# Designing a nanobody against an ApaG domain protein

The target is an ApaG domain protein from Conexibacter, and the sequence shown may be just one domain of it. The binder is a 118-residue nanobody (VHH).

Target sequence: MEADLLLCDHAEAINGKLYIMGAAWNLLQAPEQAITIALAIVVKVAWDEADTSHELIAELLDADGERIVMNGEPVAPSGRFELGRPTGVKPGSTLNMPLAFNLSGLVLGVGQYEWRLTIDGDPVARAPFAVVDPVAAV

Starting nanobody: QVQLVEYGGGSVQAGGYLRLSCVASGSISNVLEYGWYRQAPGKERELVASIASDGSTEYADSVKGRFTISRDNAKNTVYLQMNSLKPEDTAVYYCAALADDVYLTRYWGQGTQVTVSS

Modelled complex:
Amino acid sequence: MEADLLLCDHAEAINGKLYIMGAAWNLLQAPEQAITIALAIVVKVAWDEADTSHELIAELLDADGERIVMNGEPVAPSGRFELGRPTGVKPGSTLNMPLAFNLSGLVLGVGQYEWRLTIDGDPVARAPFAVVDPVAAV
Amino acid sequence: QVQLVEYGGGSVQAGGYLRLSCVASGSISNVLEYGWYRQAPGKERELVASIASDGSTEYADSVKGRFTISRDNAKNTVYLQMNSLKPEDTAVYYCAALADDVYLTRYWGQGTQVTVSS
Repeated sequence: MEADLLLCDHAEAINGKLYIMGAAWNLLQAPEQAITIALAIVVKVAWDEADTSHELIAELLDADGERIVMNGEPVAPSGRFELGRPTGVKPGSTLNMPLAFNLSGLVLGVGQYEWRLTIDGDPVARAPFAVVDPVAAV
Repeated sequence: QVQLVEYGGGSVQAGGYLRLSCVASGSISNVLEYGWYRQAPGKERELVASIASDGSTEYADSVKGRFTISRDNAKNTVYLQMNSLKPEDTAVYYCAALADDVYLTRYWGQGTQVTVSS
């Protein structure tokens, strides 16, 4: 199973479509407050993978590959889904399933980070990003 | 998409009762049906009860007369009242939502354990 992952400011998956605001960044200026990061995801479900339950997990990792923990819990939103096979679609078609997570209350210092997306235990996508403070170098 | 969180699981003696709740969020106006499912160790997941958008309900024969599904639209919450519990009711209970989309996608909660001791 394959997936695309895009970082954004806000995303919603409604009626088979993604609605995405403020996308395609991989650099954040060091914030003074907690922020929101959104994940816009398209899961490419093979025909034979439809009608079966799948688990998706997105993990926020630091530069050492360790999970970021907030309030005693890893930052790792997850979902479980099962697509039906739509009427009128050719058997063997790939089905695009949109998903969105909006993660509020993130406190991130200057550093290197990565979102890692896993489906049924298999890595399928990554989105590295950095938090920077260009003013501090002056 | 629809997010679901189950509450109310736990341990109880046979003949006891529990009430499960499932709080829905996200695109909840597009849900055709909510359901409660269960999965015991080594068994397939089975439908326990469902409630459609028109209020009609379905029950598995094994729970009919003992379990009641209901919903509170104001709170976006689906309930399962479980009475006269038996050891055979021991399972992980999952809330599910059937979305009105081109895939008829089913979204699942993480599950809550129910244990009924004899």

The site comprises the target's strand residues Ala13, Ile14, Glu55, Ser78 to Glu82 and Leu95 to Phe101, along with loop residues including Asn15, Gly16, Pro77, Leu83, Gly84 and Pro86. Numbering runs sequentially along each chain and follows no antibody scheme.

All structures and outcomes here are computer predictions, and none has been measured. Each step mutates the parent sequence, meaning the best design so far, and is compared with it. At the outset, the model cannot place the nanobody on the target with confidence.

## CDR3 and the CDR1 loop

Step 1 makes Leu104→Asn in the binder's CDR3, and the design ranks better. The nanobody now has a defined pose, yet Asn104 only grazes the target's Glu82 and Gly84. A polar side chain may suit this lightly engaged spot better than leucine, though the contacts alone do not explain the gain. This becomes the parent sequence.

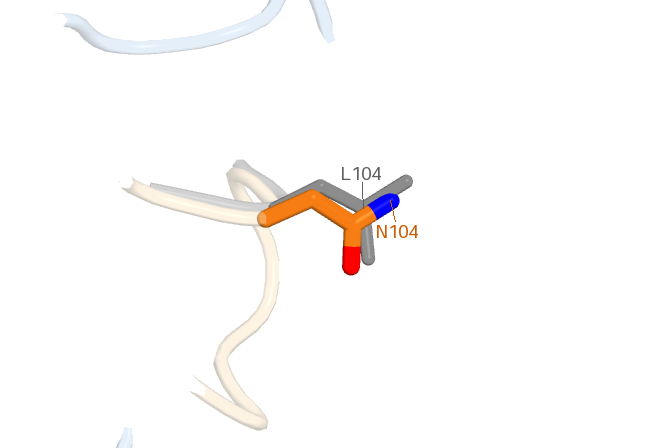
Leu104→Asn, with no target residue near enough to draw; close-ups show old side chains in gray, new ones in orange and target residues in blue. Here and below, any dashes link polar atoms that lie close in one sampled model; the description keeps to bonds found in a majority of the models.

Step 2 combines Asp101→Gly with Tyr103→Ala, and predicted affinity falls. In the parent, Asp101 only brushes the target's Asn15. Tyr103 lies against the target's Leu83, Pro86, Leu95 and Asn96, pairs backbone to backbone with Gly84, and hydrogen-bonds to the Asn96 backbone. The variant has no reliable pose. Losing the ring is the likelier cause, but glycine could also loosen the loop.

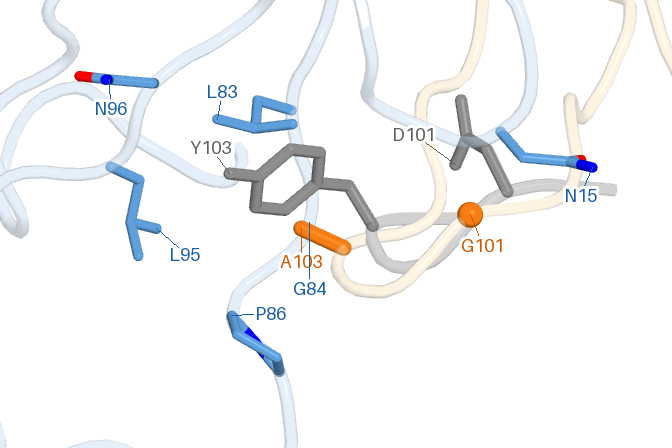
Asp101→Gly and Tyr103→Ala beside the target's Asn15, Leu83, Pro86, Leu95 and Asn96.

Step 3, Asp100→Ile with Tyr103→Trp, ranks far worse. Asp100 has only a glancing contact with the target's Asn15, and the model cannot settle the variant on the target. Tryptophan may be too bulky for the tyrosine's place, or isoleucine may disturb the loop.

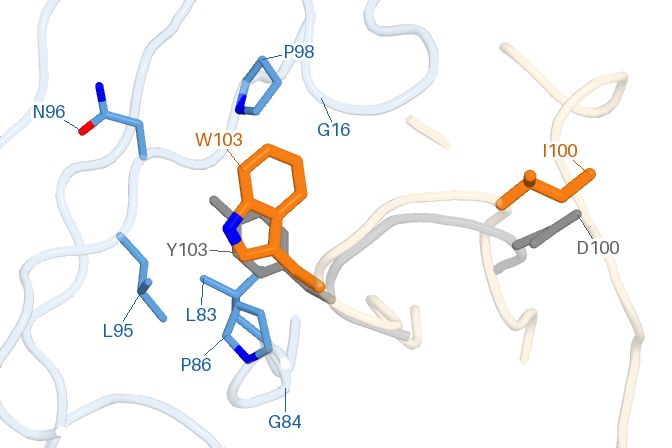
Asp100→Ile and Tyr103→Trp near the target's Gly16, Leu83, Pro86, Leu95 and Pro98.

In step 4, Ser29→Phe in CDR1 is predicted to diminish binding sharply. Ser29 makes no consistent target contact, so the parent's contacts do not explain why the pose becomes uncertain. A large ring might distort CDR1.

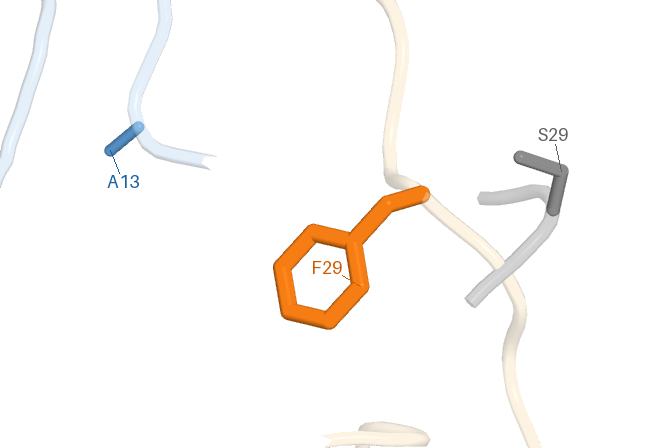
Ser29→Phe, laid onto the parent's pose, with the target's Ala13.

Step 5 pairs Asp101→Asn with Tyr103→Phe and is predicted to be very harmful. These small changes remove a charge near the target's Asn15 and the tyrosine's hydroxyl, and no dependable pose remains. The hydroxyl may supply the hydrogen bond to the target's Asn96 backbone, but either mutation could be responsible. The step 1 design remains the parent sequence.

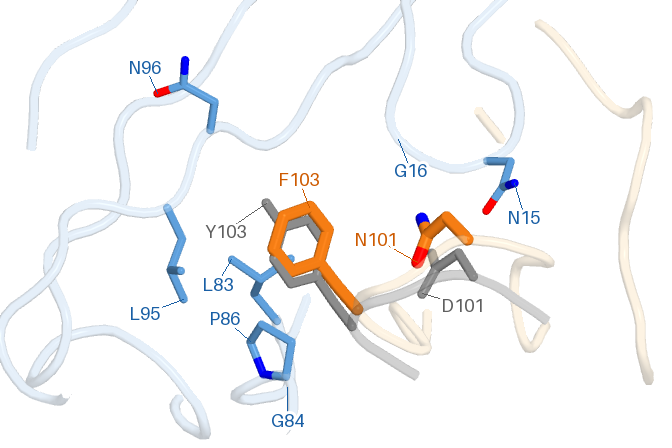
Asp101→Asn and Tyr103→Phe with the target's Asn15, Leu83, Pro86, Leu95 and Asn96.

## The flanks of CDR3

With Arg106→Lys and Tyr107→Trp in step 6, predicted affinity rises. Lys106 keeps the backbone pairing with the target's Glu82. Where Tyr107 rests on the target's Phe81 and Met97, Trp107 covers Gly79, Arg80, Phe81 and Leu99.

The binder's N-terminus also shifts. Gln1 leaves the target's Ala13, Leu99 and Ala100 for Pro77, while Gln3 pairs with the Ser78 backbone and touches Gly79. The broader ring plausibly helps, although the mutations are not tested separately. Both are carried forward.

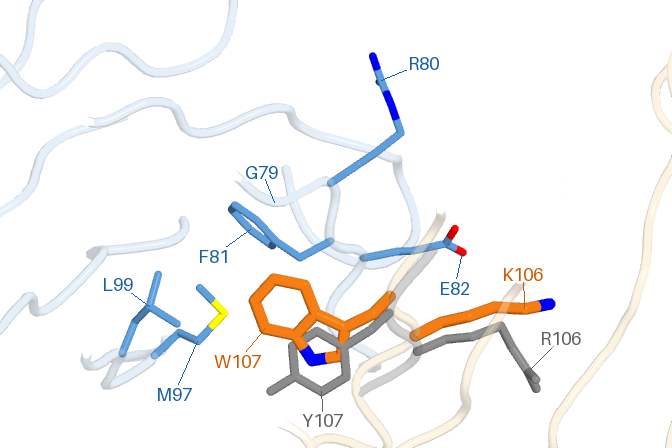
Arg106→Lys and Tyr107→Trp against the target's Gly79 to Glu82, Met97 and Leu99.

Step 7 introduces Tyr103→Ser and Lys106→Gly, and the result ranks far worse, with no trustworthy placement. Serine cannot cover the target's Leu83, Pro86 and Leu95 as the ring does. Glycine could in principle still pair with the target's Glu82, but its flexibility may weaken that strand-like arrangement.

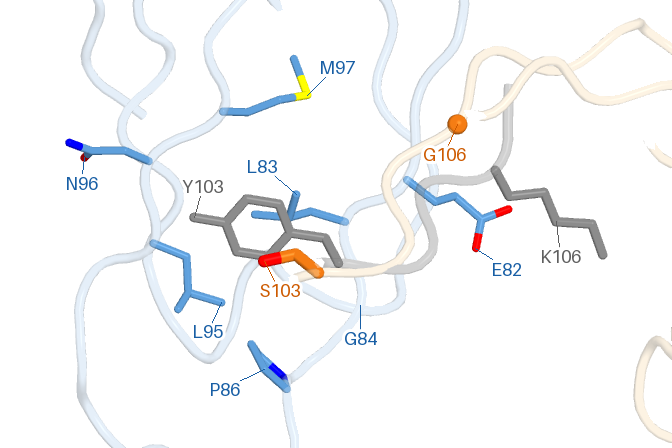
Tyr103→Ser and Lys106→Gly alongside the target's Glu82, Leu83, Pro86, Leu95 and Asn96.

Step 8, Ala99→Arg, is predicted to be harmless but no real help. Alanine has no lasting target contact, whereas arginine reaches the backbone of the target's Ala13 with a hydrogen bond. Meanwhile, the binder's Gln1 loses its contact with Pro77, which may offset the new bond. The parent sequence is unchanged.

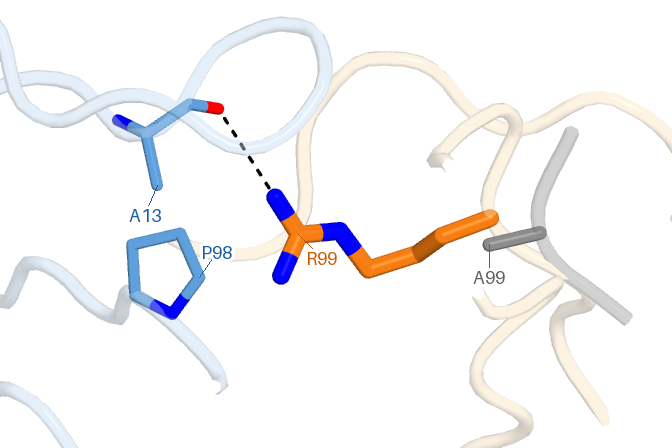
Ala99→Arg with the target's Ala13 and Pro98.

After Ser27→Lys and Trp107→Glu in step 9, predicted affinity falls steeply and the pose is unresolved. In the parent, Ser27 just skims the target's Ala100. Glutamate replaces a ring lying on the target's Phe81 and Leu99 with a charge, probably a poor match for that nonpolar surface, though the lysine may share the blame.

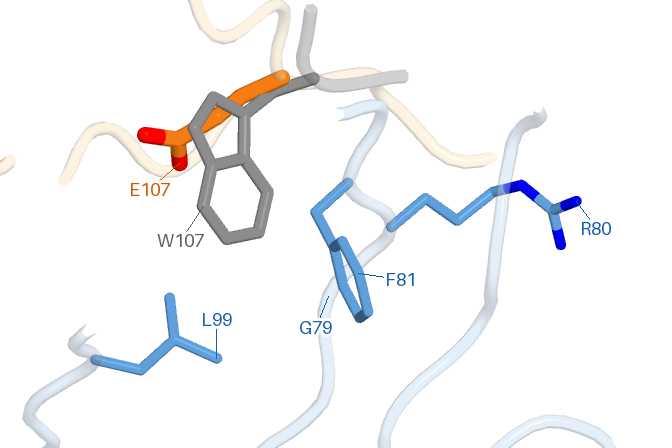
Trp107→Glu facing the target's Gly79, Arg80, Phe81 and Leu99.

## The middle of CDR3 and its surroundings

Step 10 makes Tyr103→Arg alone, and it ranks worse. Arginine preserves the hydrogen bonds to the target's Gly84 and Asn96 and lies against Gly16 and Leu83, but gives up the packing on Pro86, Leu95 and Asn96.

Elsewhere, the binder's Gln1 trades Pro77 for backbone pairing with the target's Ala76, Gln3 adds a bond to Ser78, and Ser27 meets Phe101. These gains do not compensate, which suggests that the tyrosine's packing matters beyond its hydrogen bonds.

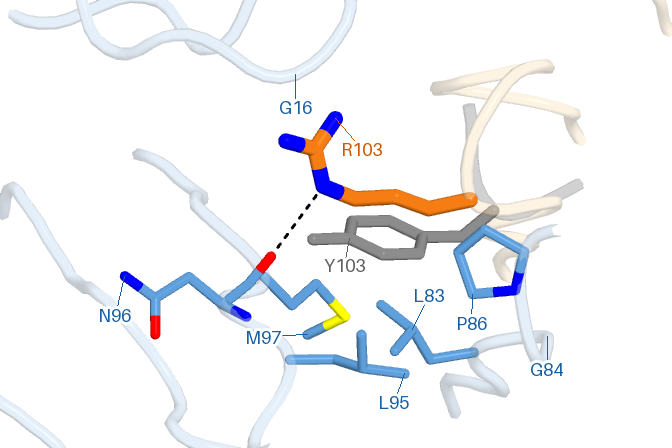
Tyr103→Arg among the target's Gly16, Leu83, Gly84, Pro86, Leu95 and Asn96.

Step 11, Ser27→Leu with Tyr103→Ile, is predicted to diminish binding greatly. The model finds no convincing arrangement. Isoleucine is hydrophobic but lacks tyrosine's flat ring and hydroxyl, and leucine adds bulk beside the target's Ala100. Their effects cannot be separated, and the step 6 design stays the parent sequence.

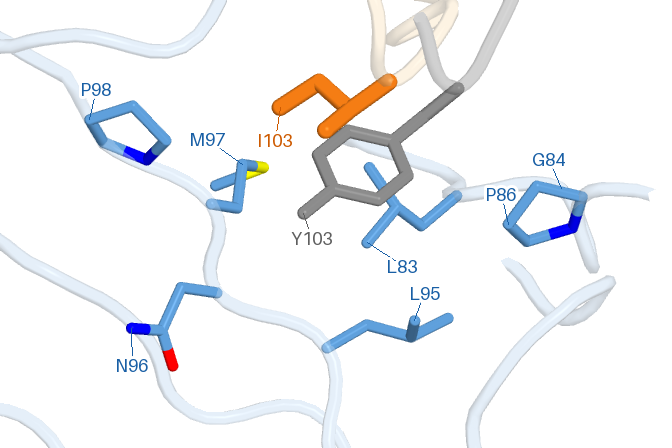
Tyr103→Ile next to the target's Leu83, Pro86, Leu95 and Asn96.

Step 12 combines Ala99→Arg with Val102→Pro and is predicted to boost binding. Arg99 again bonds to the backbone of the target's Ala13. Val102 only grazes the target's Pro86, whereas Pro102 sits against Asn15 and Gly16. The binder's Gln3 loses its contact with Gly79.

Since Arg99 alone makes little difference, proline probably drives the gain, perhaps by stiffening the loop as well as packing. Both mutations enter the parent sequence.

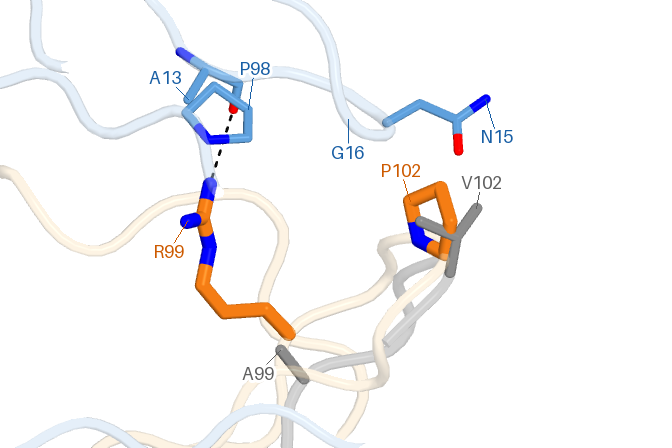
Ala99→Arg and Val102→Pro with the target's Ala13, Asn15, Gly16 and Pro98.

## The CDR3 stem and CDR1

Step 13 applies Lys106→Arg and Trp107→Tyr, and the design ranks far worse. The parent's pairing with the target's Glu82 and its ring contacts around Phe81 and Leu99 give way to an uncertain pose. The same two residues support a pose after step 1, so their effect seems to depend on the rest of CDR3.

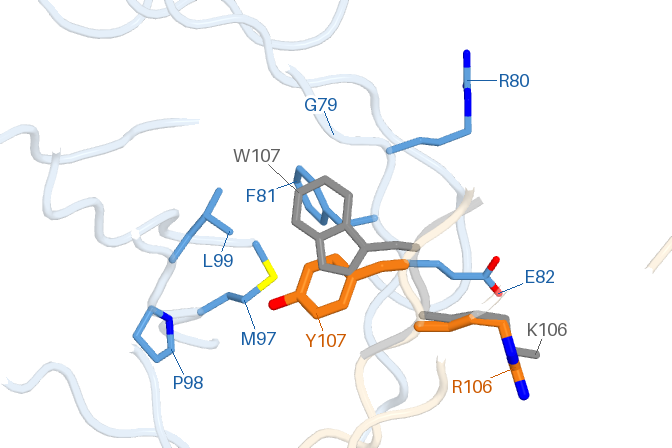
Lys106→Arg and Trp107→Tyr by the target's Arg80, Phe81, Glu82, Met97 and Leu99.

In step 14, Ser27→Arg is predicted to be very harmful. Serine lightly touches the target's Ala100, Phe101 and Asn102, while arginine keeps only a faint contact with Asn102. Such light contacts hardly explain so large a drop. A need for a small side chain here would fit this result and those with lysine and leucine.

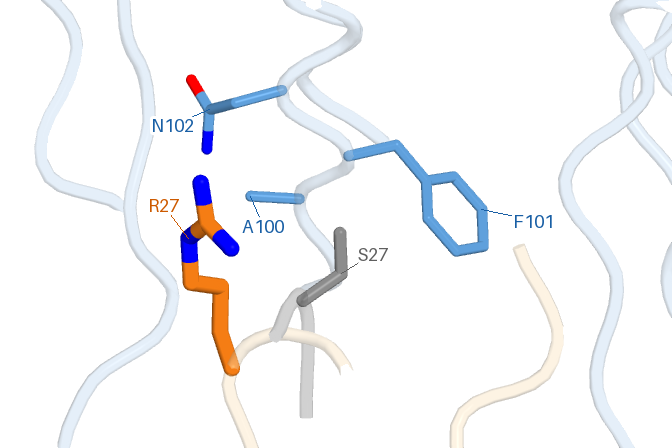
Ser27→Arg near the target's Ala100, Phe101 and Asn102.

Step 15 makes Lys106→Arg and Trp107→Phe, and predicted affinity rises. Arg106 maintains the backbone pairing with the target's Glu82, and Phe107 holds on to Phe81 and Leu99 while releasing Gly79 and Arg80. The binder's Gln3 regains Gly79, and Arg99 moves its hydrogen bond from the target's Ala13 backbone to that of Pro98.

This variant differs from step 13 only by the missing hydroxyl at position 107, suggesting that in this background the patch favors a wholly nonpolar ring. Both mutations are kept.

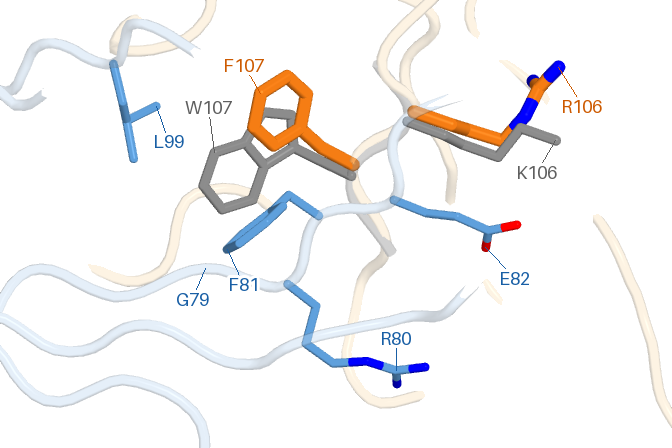
Lys106→Arg and Trp107→Phe against the target's Arg80, Phe81, Glu82 and Leu99.

## The assembled interface

The step 15 design is the best overall. It ranks far better than the start and has a confidently modelled interface. Its net mutations are Ala99→Arg, Val102→Pro, Leu104→Asn and Tyr107→Phe.

Final nanobody: QVQLVEYGGGSVQAGGYLRLSCVASGSISNVLEYGWYRQAPGKERELVASIASDGSTEYADSVKGRFTISRDNAKNTVYLQMNSLKPEDTAVYYCAALRDDPYNTRFWGQGTQVTVSS

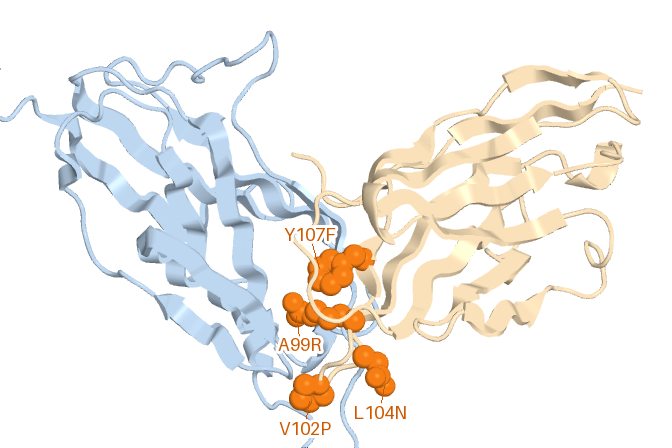
The final complex, with the target in pale blue, the binder in pale orange and side chains that differ from the start as orange spheres.

## What the target wants from a binder

The predictions favor a binder that pairs with the target's backbone along Ser78 to Gly84. The binder's Gln1 and Gln3 bond to Ser78, framework Trp108 to Arg80 and Glu82, Arg106 to Glu82, and Tyr103 to Gly84. Position 106 can make its backbone bond as either arginine or lysine.

Two rings supply much of the modelled packing. Binder position 103 favors tyrosine against the target's Leu83, Pro86, Leu95 and Asn96; every variant replacing it ranks worse, though only arginine is tested alone. Position 107 favors phenylalanine, or else tryptophan, against the target's Phe81 and Leu99. Around these, the predictions favor proline at binder position 102 against the target's Asn15 and Gly16, and asparagine over leucine at 104. Arg99 appears tolerated rather than essential.

The predictions argue against large side chains at binder positions 27 and 29, and against tyrosine at 107 in the final CDR3. Glutamate at 107, glycine at 106 and replacements for Asp100 or Asp101 are also suspect, although each is tested only alongside another mutation.